Client: The target is a bacterial protein with the metal-binding domain of the Ada DNA repair family. Here are the sequences.

Target: MWQHIDIEQSDLRQKLKRGEIRFAGNRQLKIYGTLTCHSGKRMMKTNRVFFTDESEALMQGYRPCGHCMKTAYKKWKNAII

Starting antibody Fv: VH: EVQLVQSGAEVKKPGASVKVSCKASGYTDDFSDAHWVRQAPGQGLEWMGRILIILGYVNYAQKFQGRVTMTRDTSISTAYMELSRLRSDDTAVYYCARDDLEYWGQGTLVTVSS VL: QSVLTQPPSVSEAPRQRVTISCSGSSSSFEDSFVHWYQQLPGKAPKLLIYYNKYRPAGVSDRFSGSKSGTSASLAISGLQSEDEADYYCAAADSDNNEEVFGGGTKLTVL

Predicted structure:
Amino acid sequence: MWQHIDIEQSDLRQKLKRGEIRFAGNRQLKIYGTLTCHSGKRMMKTNRVFFTDESEALMQGYRPCGHCMKTAYKKWKNAII
Amino acid sequence: EVQLVQSGAEVKKPGASVKVSCKASGYTDDFSDAHWVRQAPGQGLEWMGRILIILGYVNYAQKFQGRVTMTRDTSISTAYMELSRLRSDDTAVYYCARDDLEYWGQGTLVTVSS
Amino acid sequence: QSVLTQPPSVSEAPRQRVTISCSGSSSSFEDSFVHWYQQLPGKAPKLLIYYNKYRPAGVSDRFSGSKSGTSASLAISGLQSEDEADYYCAAADSDNNEEVFGGGTKLTVL
């Protein structure tokens, strides 16, 4: 997991290009989603985190986004009910 | 501060295209969206689409699919929205917004008249 | 495309409290986050509330937001004449990958 505020711009671009970062998250809400998520509202640089994969995000206590990851979110929500 | 300065007002004929620019200053977030929202005279806000600046990934509202193109030039911190095949009901103020609709440009009036 | 329903107008006396409702027509609205915008006459919209209840820096604590099920509310306490504006709710429409604005509510301070 990388916090956006701690990663240099050129390093971020390289990690994205190499596929080393595949998910982003909001540490205020504890929600993760795809890099292209349309509904990543108010994900300021201070709140943005990056993950390699879903397993890392789930281990850090993040849940799937209900908009860009609807199937994963529905499965997660049903598993905790 | 973040400032978003949009290109000036435009008058167009039906069938033409318009391209509006939105230049950001005081802002360095590599992973933010630029959104485009329009407002016809006396009407509400209408979301047109967004572009993820760092990746160039776009989402367009279904209403504008096929008529709108959103691009950016990161070297000059500028986003663009082009709307083609203009109609009189495209007369509106066109806003750009950054950081998930937190920062807004001043708006660009586009008038489409025959 | 989903519809967010707001009352067309509300009015209330100075120093009083008003609420503006926002309701979604889609079943996914329950899981959506609602954002609120103020638009003063002739001005660009300004973000007041994001993710149902959070205020950006510089927004007065007279503005508060809440969401329950299919309905969200913006509350404005201690009404002032400068609060006269149009107010919009917004939420994502996950079925169409769009952002949707409500129709707007005109607030009059009498």

Where is the site?

Consultant: It spans the target's loops around Thr36 to Met44 and His67, with nearby helices and strands. Every structure and binding effect here is computed, not measured. Numbering runs sequentially along each chain; residues marked heavy or light are the antibody's, and all others are the target's.

Client: One candidate combines heavy R50H, L52V and I54V in CDR-H2. Heavy Arg50 hydrogen-bonds to the Thr36 and Cys37 backbone and contacts His38, heavy Leu52 meets Thr36, and heavy Ile54 meets Leu12, Arg13 and Leu16. Does this improve or worsen binding?

Consultant: It is predicted to worsen it. Heavy His50 retains only His38, heavy Val52 grazes Leu35 and Thr36, and heavy Val54 keeps only Leu16. The shorter side chains probably lack reach, though their individual effects cannot be separated.

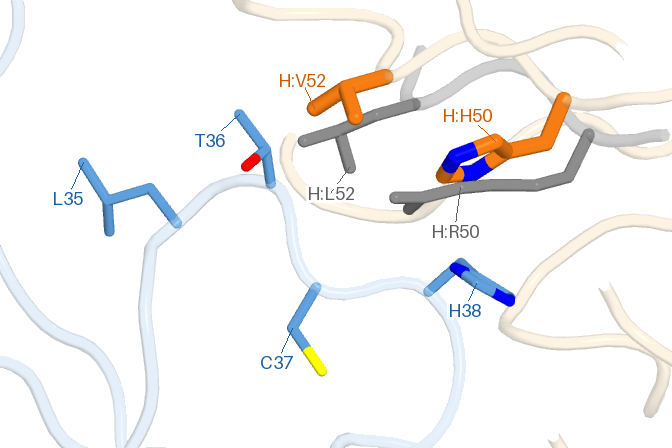
Heavy R50H and L52V near target Thr36 and His38, with old side chains gray, new ones orange and target residues blue. The close-ups each come from a single predicted structure, whose polar contacts are dashed; the text goes by what most predictions agree on, which may be fewer bonds.

Client: Light Tyr51, in CDR-L2, lies against Leu29, Lys41 and Arg42 and hydrogen-bonds to the Lys41 backbone. Does light Y51E bring stronger binding than the current lead, still the starting design?

Consultant: No, predicted binding weakens greatly, and no reliable placement emerges. Despite the positive charges nearby, glutamate is probably a poor substitute for a ring against Leu29.

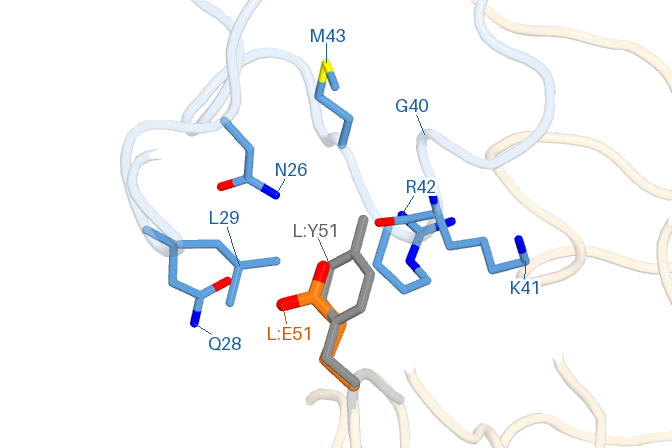
Light Y51E, laid onto the earlier pose, near target Leu29, Lys41 and Arg42.

Client: Should I expect light Y51H, replacing that same tyrosine, to leave binding intact or change it?

Consultant: Expect it to stay about intact. Light His51 contacts Leu29 and Arg42 and bonds to the Arg42 backbone. A smaller ring that can hydrogen-bond apparently does the same job.

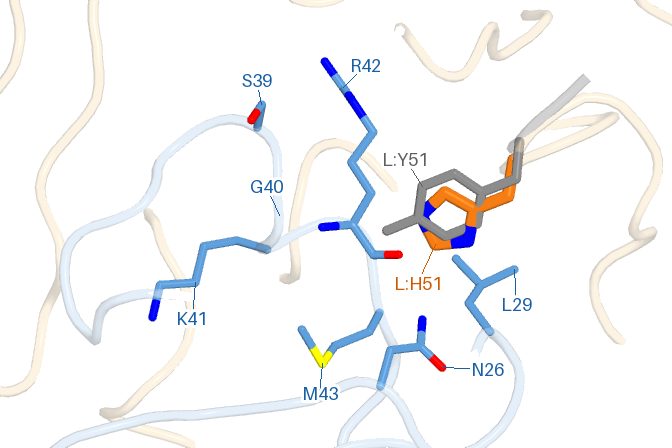
Light Y51H near target Leu29, Lys41 and Arg42.

Client: Heavy Asp33, in CDR-H1, only brushes Cys37 and His38. Does heavy D33I improve or worsen binding?

Consultant: The prediction is far worse, with no dependable binding arrangement. Such faint contacts do not explain that, although a branched, nonpolar side chain may fit badly beside this loop's backbone.

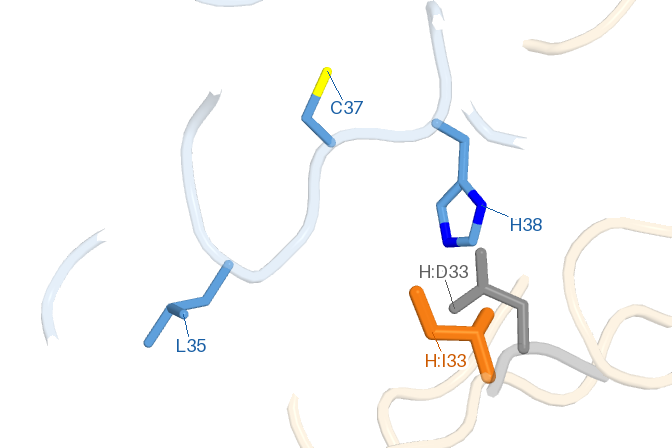
Heavy D33I near target Leu35, Cys37 and His38.

Client: Light Phe33, in CDR-L1, rests on Leu29 and Ile31. Does light F33D strengthen binding?

Consultant: No, modelled binding weakens. Light Asp33 makes a backbone hydrogen bond to His67 but leaves both hydrophobic partners. Light Asp31 gains a salt bridge to Lys74, and light Tyr51 trades Arg42 for Ile31. These gains probably cannot make up for removing the ring from a greasy patch.

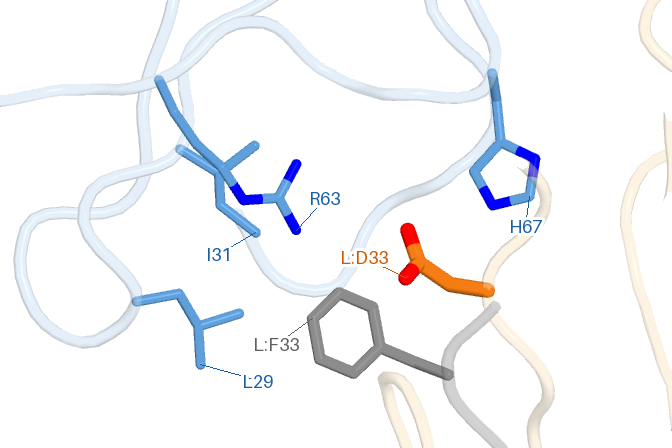
Light F33D near target Leu29, Ile31 and His67.

Client: Light Glu99, in CDR-L3, hardly reaches His38. Would light E99T leave binding intact or change it?

Consultant: It is predicted to leave it intact. Light Thr99 hydrogen-bonds to His38 through backbone and side chain, and light Tyr51 gains Met43. The new bonds may merely replace bonds to water. The lead stays.

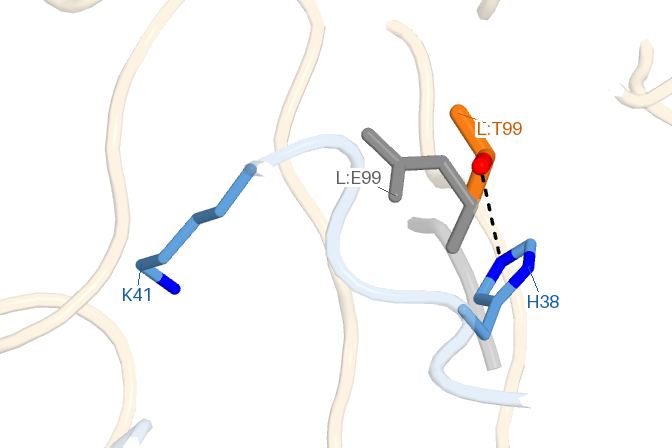
Light E99T near target His38 and Lys41.

Client: In the same loop, light Ser94 sits against His67. Does light S94T improve or worsen binding?

Consultant: Neither; the prediction looks neutral. Light Thr94 keeps His67 and adds a backbone hydrogen bond to Lys70, while light Tyr51 bonds to the Ser39 backbone. The extra methyl seems tolerated without helping, so it is not kept.

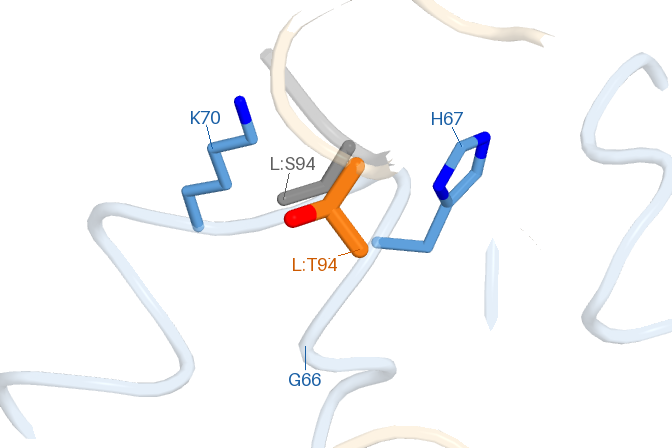
Light S94T near target His67 and Lys70.

Client: Heavy Asp99, in CDR-H3, just skims Arg42. Does heavy D99G give stronger binding than the current lead?

Consultant: Yes, stronger binding is predicted, and this becomes the current lead. Heavy Gly99 has no lasting target contact, and heavy Asp30 loses its hydrogen bond to Gln9, so contacts do not explain the gain. Glycine may free the loop or relieve charge crowding beside heavy Asp100.

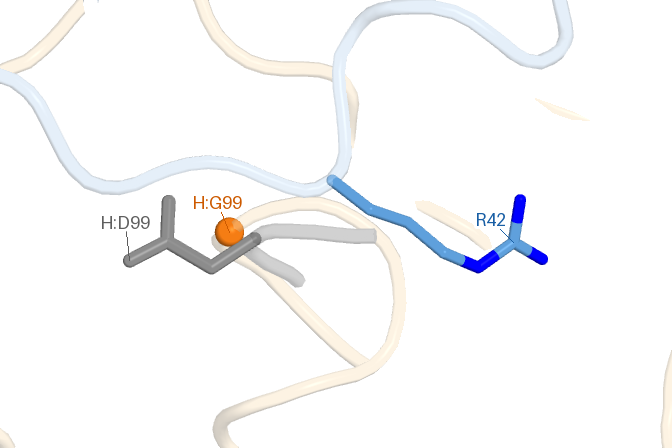
Heavy D99G near target Arg42.

Client: Consider heavy F31M, R50K and Y103F. Heavy Phe31 nestles among Leu35, Lys41, Arg48 and Phe50. Heavy Arg50 bonds to the Thr36 backbone and contacts His38, close to the like-charged Lys41, and heavy Tyr103 grazes Met44. Should I expect binding to hold or change?

Consultant: Expect a change for the worse. Heavy Met31 keeps Arg48 and Phe50 but swaps its other partners for His4 and Leu12. Heavy Lys50 hydrogen-bonds to His38 instead, still near Lys41, and heavy Phe103 makes no stable contact. Losing the ring at heavy 31 or the arginine's backbone bond could be responsible.

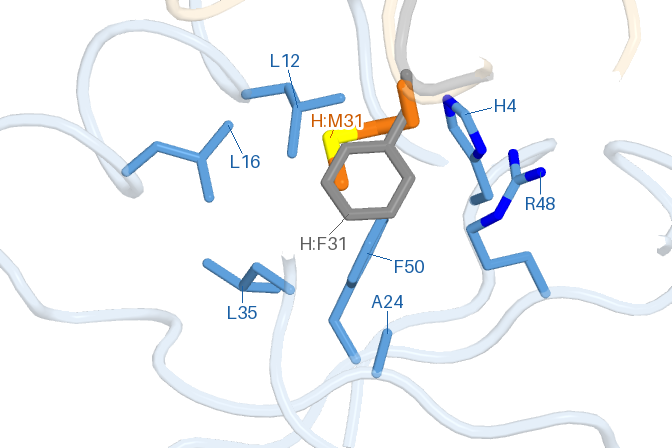
Heavy F31M near target Leu35, Arg48 and Phe50.

Client: Another candidate has heavy T28N, heavy D33W and light S94G. Heavy Thr28 has no regular partner, heavy Asp33 brushes His38 and Lys41, and light Ser94 hydrogen-bonds to His67 and Lys70. Does it improve or worsen binding?

Consultant: It improves predicted binding, and all three changes enter the current lead. Heavy Asn28 hydrogen-bonds to Gln9 and, through its backbone, to Lys45. Heavy Trp33 lies on Thr36 and bonds to the Cys37 backbone, while light Gly94 makes a backbone bond to Lys70. Heavy Arg50 moves its backbone bond to His38. Unlike isoleucine, tryptophan offers a flat face and a hydrogen-bond donor, which may suit this loop, but no single change can take the credit.

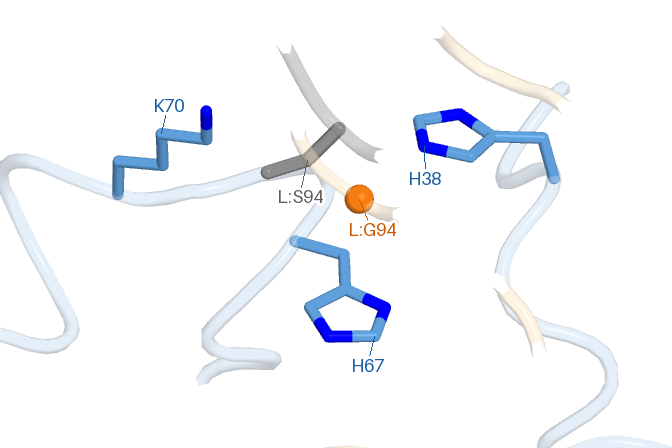
Light S94G near target His67 and Lys70.

Client: What about heavy N28Y, heavy R50D and light Y54S? Heavy Asn28 holds Gln9 and Lys45, heavy Arg50 holds His38, and light Tyr54, in CDR-L2, leans on Gln28. Is binding stronger?

Consultant: No, computed binding weakens sharply, and the antibody shifts position. Heavy Tyr28 and light Ser54 find no steady partners. Heavy Asp50 forms a salt bridge with Lys41, but heavy Asp30 loses its bridge to Arg13. One new charge pair probably cannot offset several lost anchors.

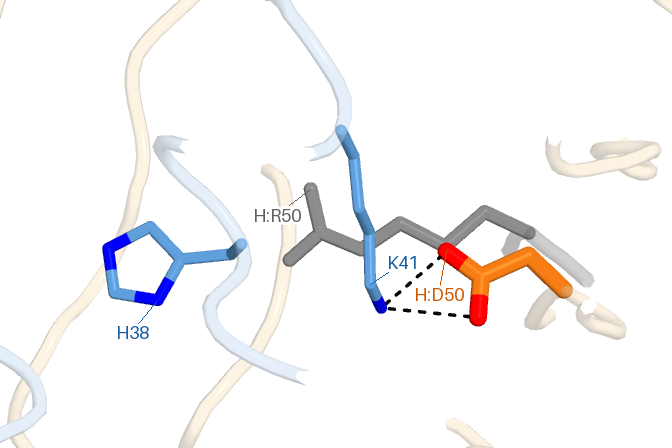
Heavy R50D near target His38 and Lys41.

Client: Take light S28R, F33M and G94H. Light Ser28 and light Gly94 use their backbones to bond to His67 and Lys70 respectively, and light Phe33 covers Leu29, Ile31 and Lys41. Will binding hold or change?

Consultant: It is expected to change for the worse, with the antibody again displaced. Light Arg28 sits near the like-charged Lys70, light Met33 loses the ring's contacts, and light His94 meets Ser39 and His67. Repulsion and lost hydrophobic contact are both plausible causes.

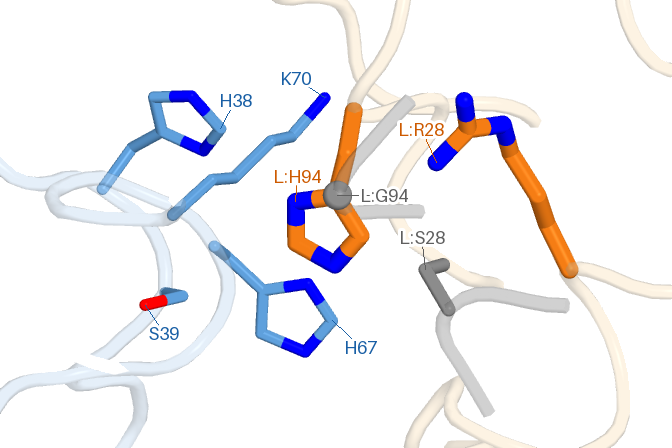
Light G94H and S28R near target Ser39, His67 and Lys70.

Client: With light Gly94 bonded to Lys70 in the current lead, does light G94D alone improve or worsen binding?

Consultant: It worsens predicted binding greatly. Light Asp94 hydrogen-bonds to His67, but the Lys70 bond disappears. So do the links from heavy Arg50 to the His38 backbone, light Ser28 to His67, and light Glu30 to Lys77. Since serine and threonine behave alike here, the trouble may be an added charge beside light Asp95, or a loop that now depends on glycine.

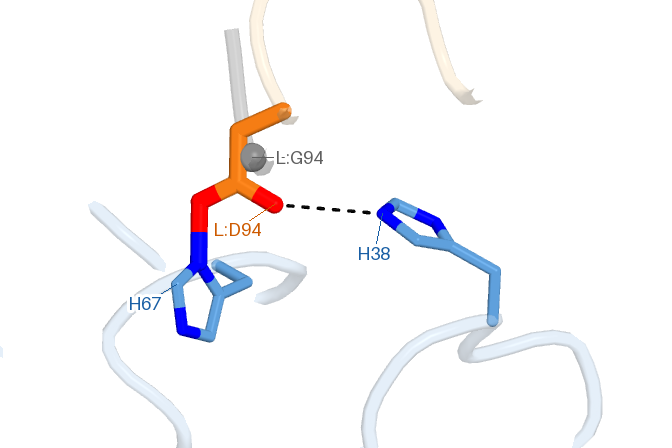
Light G94D near target His38 and His67.

Client: In this lead, light Tyr51 contacts Leu29, Lys41 and Met43, and hydrogen-bonds to Asn26 and the backbone from Gly40 to Met43. Does light Y51H give stronger binding here?

Consultant: Yes, stronger binding is predicted, making this the current lead. Light His51 keeps Leu29, Lys41, Met43 and the Gly40 bond, and light Ser32 gains a hydrogen bond to His67. The smaller ring may let neighbouring loops settle better. This change is neutral in the starting design, so its value apparently depends on the other changes.

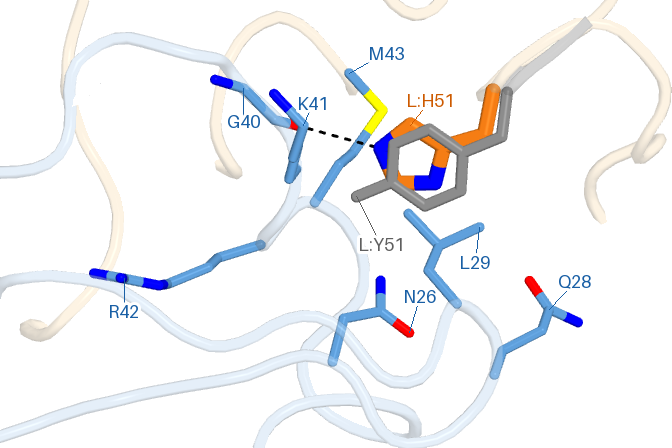
Light Y51H near target Leu29, Gly40, Lys41 and Met43.

Client: Light Ser28, in CDR-L1, bonds to His67 through its backbone. Should light S28E leave binding intact or change it?

Consultant: It should leave it intact, by prediction. Light Glu28 has no persistent contact, but the backbone of light Glu30 takes over His67, which probably compensates. The lead keeps serine.

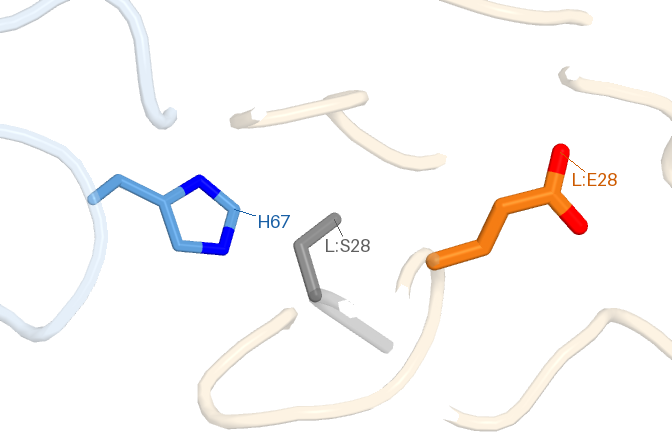
Light S28E near target His67.

Client: Consider heavy R50Q, heavy Y57S and light H51Y. Heavy Arg50 grips His38, heavy Tyr57 in CDR-H2 covers Thr36 and His38, and light His51 meets Leu29, Gly40, Lys41 and Met43. Does this improve or worsen binding?

Consultant: Predicted binding is much worse. Heavy Gln50 only skims His38, heavy Ser57 only skims Thr36, and heavy Trp33 loses its Cys37 bond. Light Tyr51 keeps Leu29 and bonds to Asn26 and the Arg42 and Met43 backbone. Loosening the hold on Thr36 to His38 probably adds to the cost of undoing the histidine change.

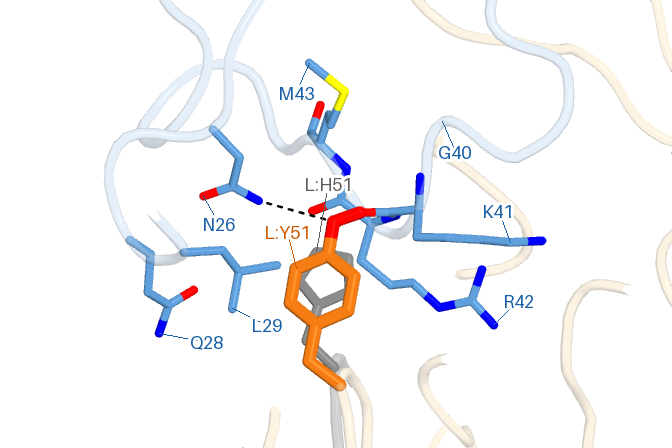
Light H51Y near target Asn26, Leu29, Arg42 and Met43.

Client: Which design comes out best overall?

Consultant: The one carrying heavy T28N, D33W and D99G with light Y51H and S94G. Its modelled interface is confident, and it is predicted to bind far better than the start.

Its sequence is: VH: EVQLVQSGAEVKKPGASVKVSCKASGYNDDFSWAHWVRQAPGQGLEWMGRILIILGYVNYAQKFQGRVTMTRDTSISTAYMELSRLRSDDTAVYYCARGDLEYWGQGTLVTVSS VL: QSVLTQPPSVSEAPRQRVTISCSGSSSSFEDSFVHWYQQLPGKAPKLLIYHNKYRPAGVSDRFSGSKSGTSASLAISGLQSEDEADYYCAAADGDNNEEVFGGGTKLTVL

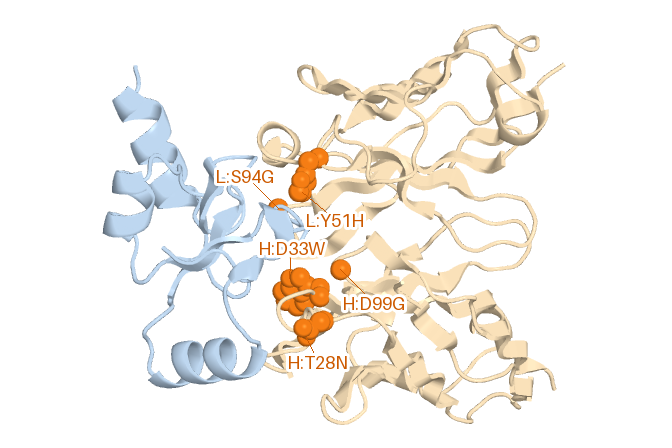
The whole final complex, target pale blue and binder pale orange, with side chains that differ from the start as orange spheres.

Client: So what does this target want from a binder?

Consultant: The predictions favor rings on its hydrophobic patches: heavy Phe31 against Leu35 and Phe50, light Phe33 against Leu29 and Ile31, and light His51 against Leu29 and Met43. They favor large side chains along Thr36 to His38, with heavy Trp33 and Arg50 bonding to the backbone and heavy Tyr57 alongside. Heavy Ile54 reaches Leu12 and Leu16, and heavy Asn28 bonds to Gln9. Several of these preferences rest on combined changes, so they are less certain.

Acidic residues meet the positive rim: heavy Asp29 with Arg48, heavy Asp30 with Arg13, light Glu30 with Lys77, light Asp31 with Lys41 and Arg63, and light Asp95 with Lys70. Yet the predictions argue against acids at light 33, 51 and 94, and favor glycine over aspartate at heavy 99. They also suggest keeping light 94 small and uncharged, and avoiding isoleucine at heavy 33 and shorter side chains across CDR-H2.